# Fitting a minibinder to an RNA methyltransferase

How do you cover a greasy patch of protein without stranding the polar groups around it? That is the problem posed by this site on ribosomal RNA large subunit methyltransferase H from Bacteroidota, where aromatic rings, leucines and a methionine lie among charged and hydrogen-bonding side chains.

Target sequence: MKITLIVTGKTDASWIQEGMEVYFKRLKHYIPFSMKVLPDIRNTRNIPPEQQKEKEAAQMLPHLQTQGEIFLLDEGGIQFTSRELSSFIEKKMISACRELIFVIGGPFGFSPEMEKIASGKISLSRLTFSHQMVRLLFAEQLYRAMTIIKGESYHND

The binder has 82 residues and meets the target with an N-terminal loop and two helices.

Starting binder: QPSIPWKFKTKSEKSRINRRWDQLVDARDRLVEAQSALRKSGGGDRPEAARAVREARADFQRAIYLLERAGKEANEAARRRQ

Folding the sequences together gives this model.
Amino acid sequence: MKITLIVTGKTDASWIQEGMEVYFKRLKHYIPFSMKVLPDIRNTRNIPPEQQKEKEAAQMLPHLQTQGEIFLLDEGGIQFTSRELSSFIEKKMISACRELIFVIGGPFGFSPEMEKIASGKISLSRLTFSHQMVRLLFAEQLYRAMTIIKGESYHND
Amino acid sequence: QPSIPWKFKTKSEKSRINRRWDQLVDARDRLVEAQSALRKSGGGDRPEAARAVREARADFQRAIYLLERAGKEANEAARRRQ
Repeated sequence: MKITLIVTGKTDASWIQEGMEVYFKRLKHYIPFSMKVLPDIRNTRNIPPEQQKEKEAAQMLPHLQTQGEIFLLDEGGIQFTSRELSSFIEKKMISACRELIFVIGGPFGFSPEMEKIASGKISLSRLTFSHQMVRLLFAEQLYRAMTIIKGESYHND
Repeated sequence: QPSIPWKFKTKSEKSRINRRWDQLVDARDRLVEAQSALRKSGGGDRPEAARAVREARADFQRAIYLLERAGKEANEAARRRQ
């Protein structure tokens, strides 16, 4: 099984980028992993939040036309403990899922089109959290989940 | 302003950012566990569990602020050295 993270826009803070790269390097020892960074939506005119969400979805959809399972990272999704997240990932590996795709949305969340194609939503936090910080937290949480699956000593109960 | 590359930050700046990140991860774990405990609470225990969630949420928000501040200060200091 391969895991793919899809985000919109470059990581702005170098300390976030460095932190993610450390976890991504560790992750690749456990499972094939990649991150796709899509261009920011550029517009010199103010557009309504719904239009921005639609443009973000239109950009993402070509990258989601695989047979993979898609989960949206959203504060309204199912919140997992680290053990619950590890169990979720392990179940996908056992079910012969070929690709597990996680998507971090823009500042206004996801369009209805994105929600329709997704298998579900997962929350890393019930608090509003910058999409930049969500990237680093996702990397840490995914690494922690892999260590639990493999019986490594990183996570302590 | 553009972020200054990590390699141009001092050991002290990097250490402070790394410490704040560890604290944030711990604070997030405590918040998630408190929220789980609230979902499992019943009857007379629910008010105390709700208070624990509020306190853990405040701690997590503070950890976010302190980490973002440490990153900003390190970037500003590195920019002045350029």

Nothing here is measured in a lab: both the structures and the verdicts are computed predictions. Each mutant carries an edit to the binder and is compared with the baseline, the best design so far. Only improvements are carried forward.

## 1. W6→Y

Q: Does W6→Y make binding tighter, looser or the same?

A: Looser, by prediction. In the binder's loop, either ring rests against target W15 and E18, but tyrosine probably covers them less fully. Nearby, binder S3 trades a hydrogen bond to target S14 for one to the backbone of target D12.

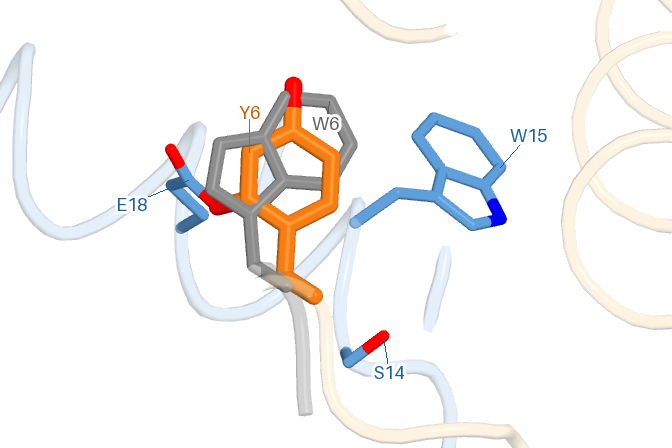
W6→Y, with the old side chain in gray, the new one in orange, and target S14, W15 and E18 in blue. Here and below, any dashes link polar atoms that lie close in one sampled model; the description keeps to bonds found in a majority of the models.

## 2. I4→M

Q: Is binding increased, decreased or unchanged by I4→M?

A: Predicted binding is decreased. This loop residue hydrogen-bonds to target S14 through its backbone, and methionine does likewise, so the contacts do not explain the loss.

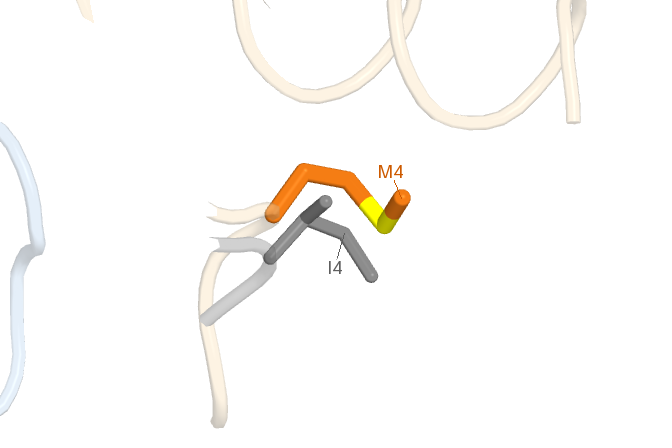
I4→M, with no target residue near enough to draw.

## 3. K9→T

Q: Does K9→T gain affinity?

A: No, modelled affinity drops sharply. The loop lysine hydrogen-bonds to target S14, while threonine makes no lasting contact. Its hydroxyl presumably lacks the reach.

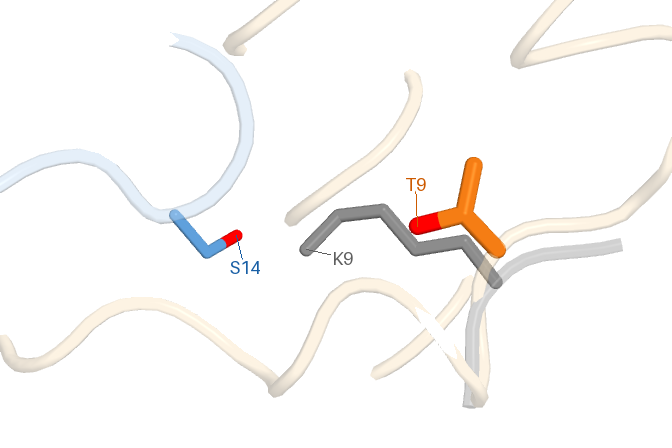
K9→T beside target S14.

## 4. W21→I

Q: What happens to affinity with W21→I?

A: Computed affinity falls. From helix 1, tryptophan lies against target Y23, L136, L137 and E140 and hydrogen-bonds to that tyrosine. Isoleucine keeps only target L136. Binder L24 picks up target M133 and L137, and binder F60 also reaches the latter, but this apparently cannot replace the broad ring.

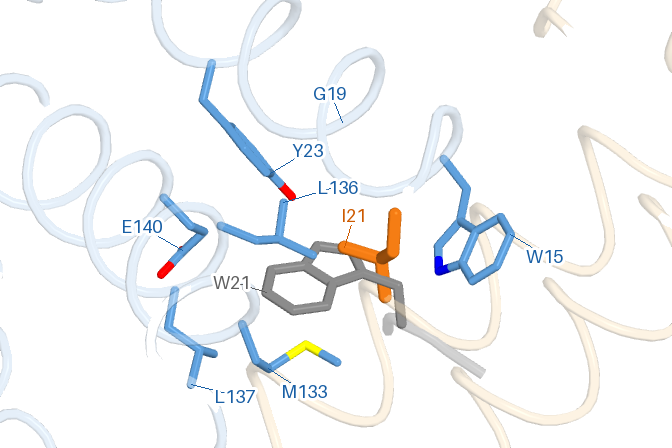
W21→I among target Y23, M133, L136, L137 and E140.

## 5. I17→K

Q: What is the verdict on I17→K: tighter, looser or the same?

A: Much looser, in the prediction. Isoleucine on helix 1 sits against target W15, whereas the lysine mutant cannot be placed reliably. A charge is probably costly against this hydrophobic surface.

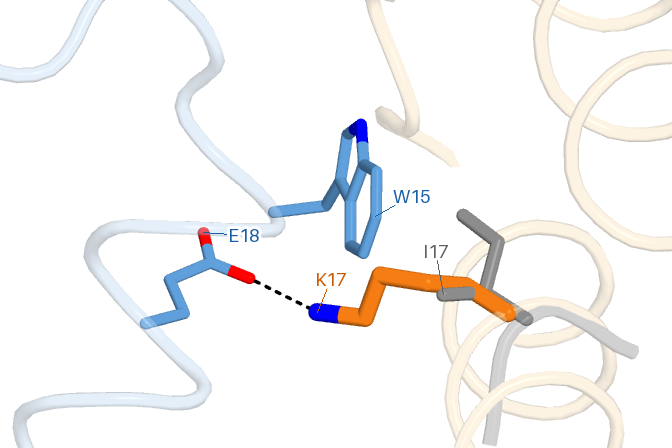
I17→K near target W15 and E18.

## 6. F60→N

Q: Does F60→N increase binding, decrease it or leave it unchanged?

A: It greatly decreases predicted binding. The phenylalanine on helix 2 spans target L127 and F129, and asparagine retains only the leucine. Binder Q61 and I64 also gain contact with that leucine, but a small polar residue seems a poor substitute for the ring.

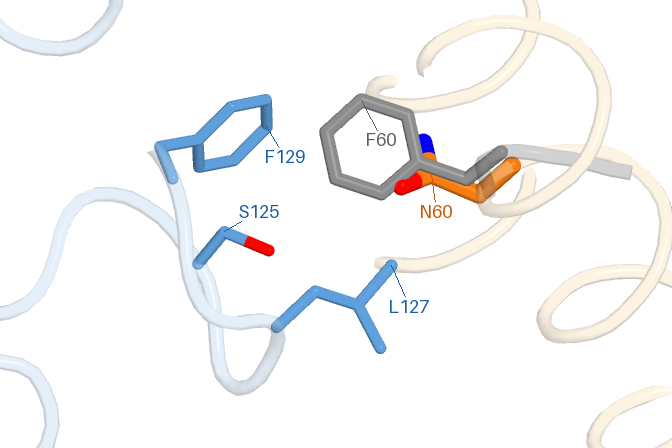
F60→N with target S125, L127 and F129.

## 7. R57→I

Q: Is R57→I an affinity gain?

A: No, expected affinity is about the same, and the baseline keeps arginine. Both residues lean on target L127 from helix 2, suggesting that this contact uses arginine's carbon chain more than its charge.

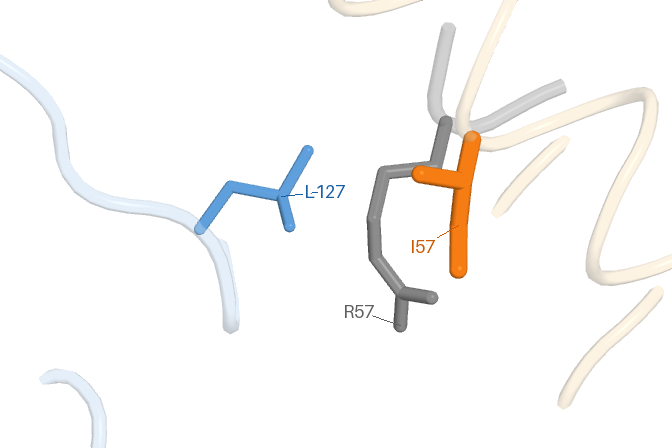
R57→I next to target L127.

## 8. S3→I

Q: How does affinity respond to S3→I?

A: It is predicted to fall steeply. The loop serine touches target A13 and hydrogen-bonds to the backbone and side chain of target S14. Isoleucine contacts target D12, A13 and S14 but has no hydroxyl. The lost bonds likely outweigh the added packing, including that of binder Q61 on target L127 and binder I64 on target M133.

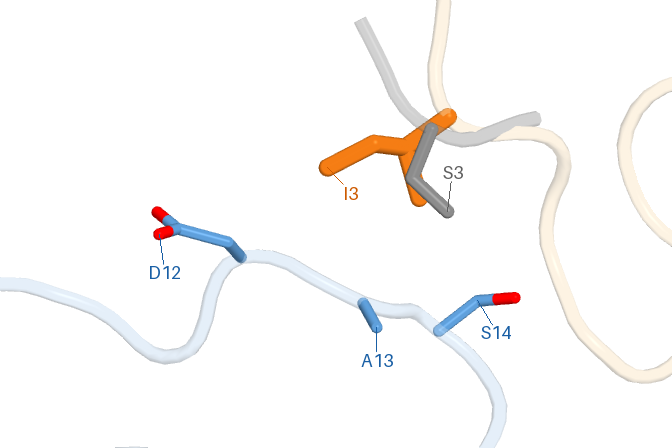
S3→I alongside target D12, A13 and S14.

## 9. W21→Q

Q: Tighter, looser or the same with W21→Q?

A: Far looser, as modelled. The tryptophan's contacts around target Y23 and L136 give way to an uncertain binding arrangement. Glutamine can donate a hydrogen bond, but probably offers too little hydrophobic surface for this helix 1 position.

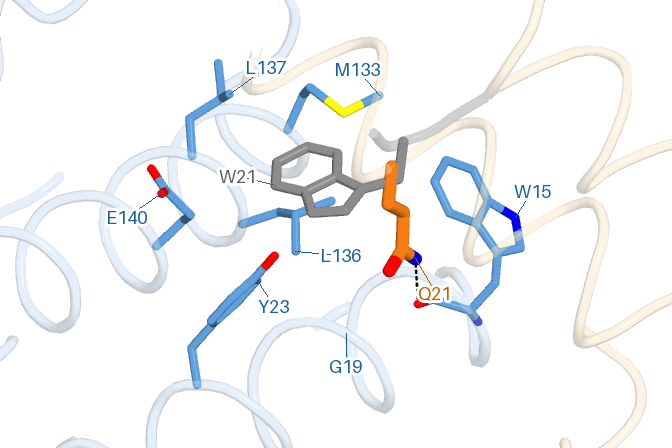
W21→Q with target Y23, L136, L137 and E140.

## 10. F60→W

Q: Is binding increased, decreased or unchanged after F60→W?

A: Computed binding is strongly decreased. Phenylalanine fits against target L127 and F129, but with tryptophan no dependable complex emerges. Taken with the asparagine result, this suggests a spot that needs a nonpolar group of limited size.

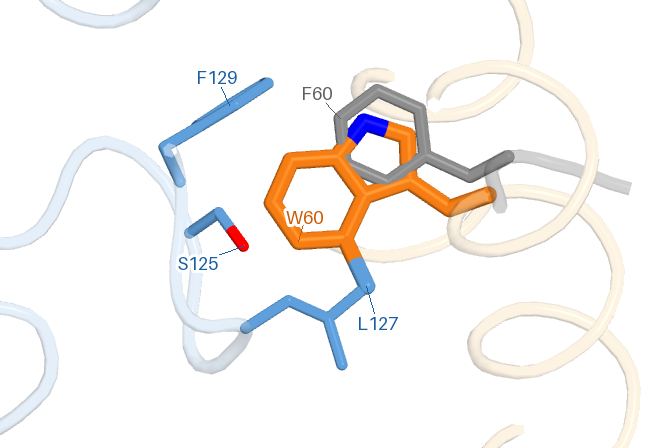
F60→W near target S125, L127 and F129.

## 11. L67→D

Q: Does L67→D improve affinity?

A: No, predicted affinity is greatly reduced. Leucine on helix 2 nestles against target W15 and M133, and aspartate leaves the binder's placement in doubt. Stripping water from a carboxylate between these nonpolar neighbours is the likely penalty.

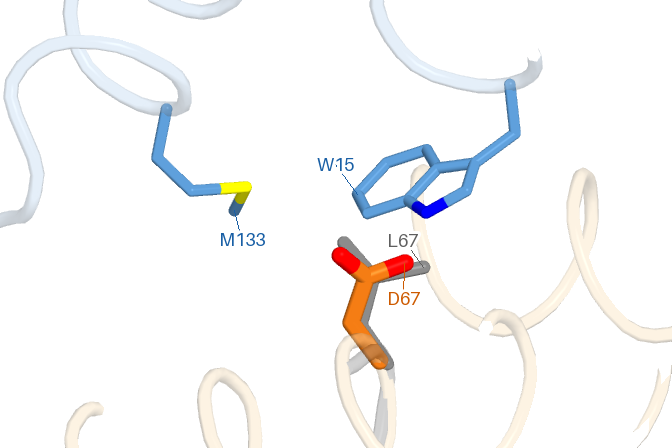
L67→D, overlaid on the baseline's pose, with target W15 and M133.

## 12. R28→V

Q: What does R28→V do to affinity?

A: Modelled affinity falls a long way. From helix 1, arginine hydrogen-bonds to the backbone of target L124 and to target Q141, which it also lies against. The valine mutant has no trustworthy docking position, plausibly because a short, nonpolar side chain cannot satisfy these polar partners.

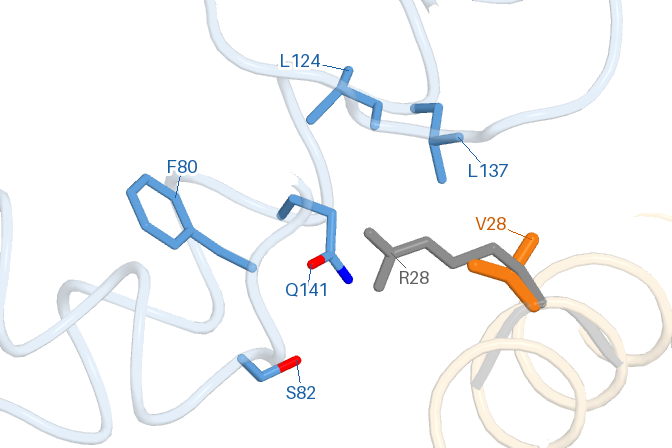
R28→V, overlaid on the baseline's pose, with target L124, L137 and Q141.

## 13. L67→F

Q: Does L67→F leave binding tighter, looser or the same?

A: Tighter, by prediction, and this mutant becomes the baseline. Phenylalanine keeps leucine's contacts with target W15 and M133 and extends to target L136, so it appears to fill the hydrophobic patch better. Binder K72 and N75 now also meet target W15, and binder Q61 meets target L127.

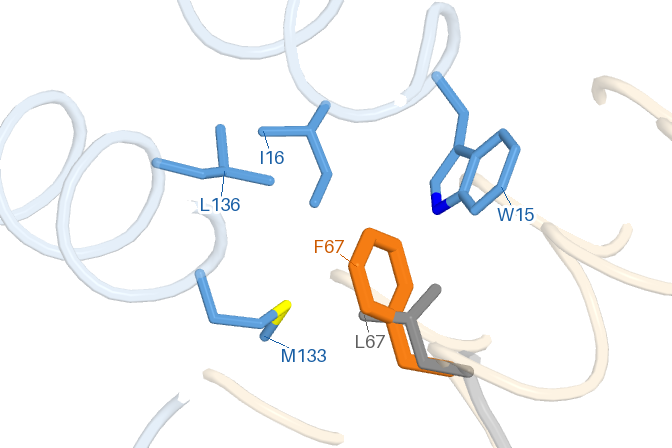
L67→F among target W15, I16, M133 and L136.

## 14. I4→V

Q: Does I4→V raise binding, lower it or leave it unchanged?

A: Predicted binding is essentially unchanged, so isoleucine stays. The backbone hydrogen bond to target S14 survives, though binder S3 loses its contact with target A13. Valine branches close to the backbone as isoleucine does, which may suit the loop better than methionine.

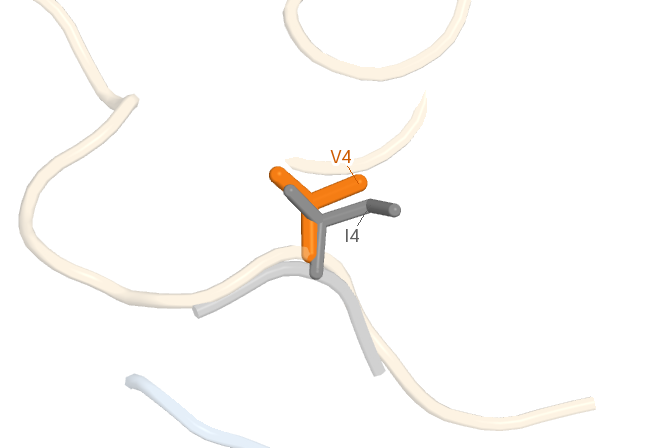
I4→V, with no target residue within drawing distance.

## 15. D29→K

Q: Is D29→K a gain-of-affinity edit?

A: No, it sharply reduces computed affinity. Aspartate on helix 1 forms a salt bridge with target R144, while the lysine mutant finds no convincing fit. Repulsion between the positive charges is a reasonable explanation.

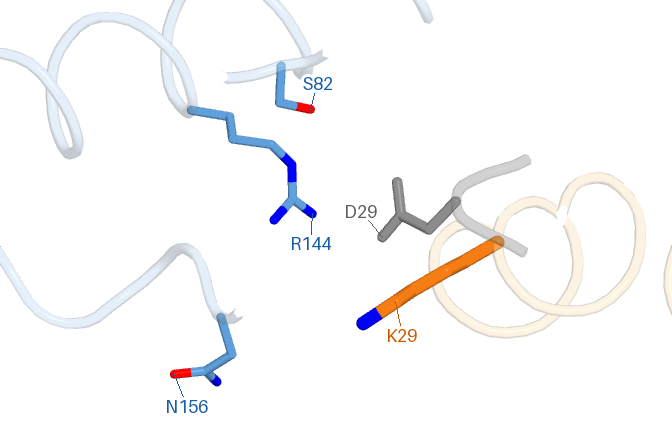
D29→K with target S82, R144 and N156.

## 16. Q35→N

Q: What happens to affinity when Q35→N is introduced?

A: It holds roughly steady in the prediction, and glutamine stays. The hydrogen bond from helix 1 to target Q79 dwindles to a glancing contact with the shorter asparagine, suggesting that the bond contributes little.

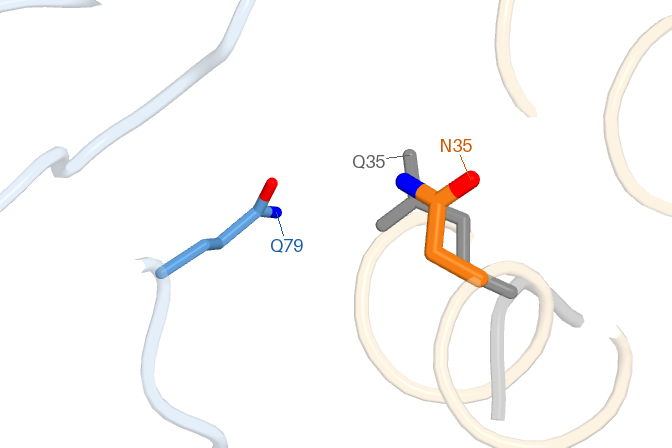
Q35→N beside target Q79.

## 17. R28→H

Q: What is the verdict on R28→H: tighter, looser or the same?

A: Tighter, as modelled, and the edit joins the baseline. Histidine preserves arginine's hydrogen bond to the backbone of target L124 and its packing against target L137 and Q141, but gives up the bond to that glutamine. Elsewhere, binder E33 meets target T81 and binder R39 forms a salt bridge with target E84, while the bridge from binder D29 to target R144 disappears. The compact ring may let helix 1 settle differently, though no single contact can take the credit.

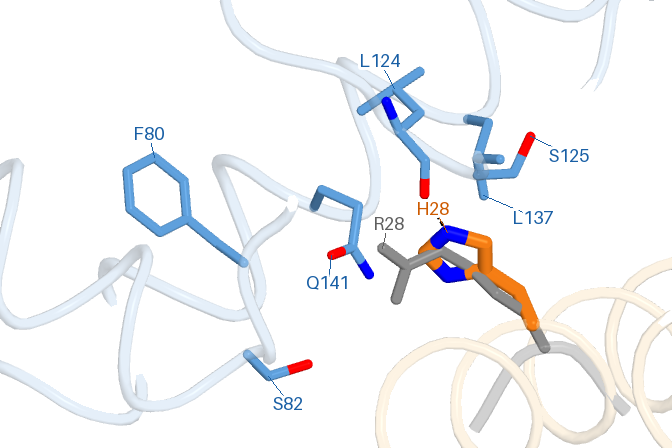
R28→H surrounded by target F80, L124, L137 and Q141.

## What this target wants

The best design overall is L67→F/R28→H, which is predicted to bind far better than the start.

Final binder: QPSIPWKFKTKSEKSRINRRWDQLVDAHDRLVEAQSALRKSGGGDRPEAARAVREARADFQRAIYLFERAGKEANEAARRRQ

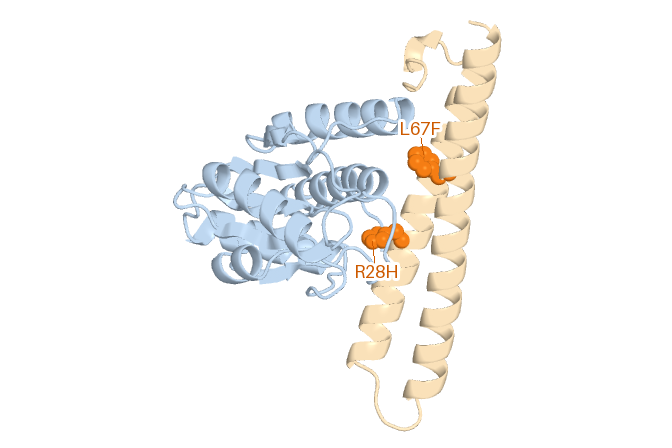
The final complex, with the target in pale blue, the binder in pale orange, and binder H28 and F67 as orange spheres.

The predictions favor a well-fitted hydrophobic centre. Binder W6, I17 and F67 gather around target W15, with the phenylalanine also reaching target M133 and L136. Binder position 21 does best with tryptophan's broad ring against target Y23 and its neighbours. At binder position 60, facing target L127 and F129, phenylalanine beats both a larger ring and a small polar residue.

They also favor a few precise polar contacts: binder S3 and K9 bonding to target S14, and a side chain at binder position 28 that bonds to the backbone of target L124, with histidine the best of those tried. There is more freedom at binder positions 35 and 57, and position 4 accepts isoleucine or valine.

The changes to avoid, on these predictions, are charged residues at binder positions 17 and 67, smaller side chains at 6 and 21, methionine at 4, and edits that cut the loop's hydrogen bonds. Lysine at binder position 29 is disfavored too. Since the best design does without the salt bridge there, keeping positive charge away from target R144 probably matters more than pairing with it.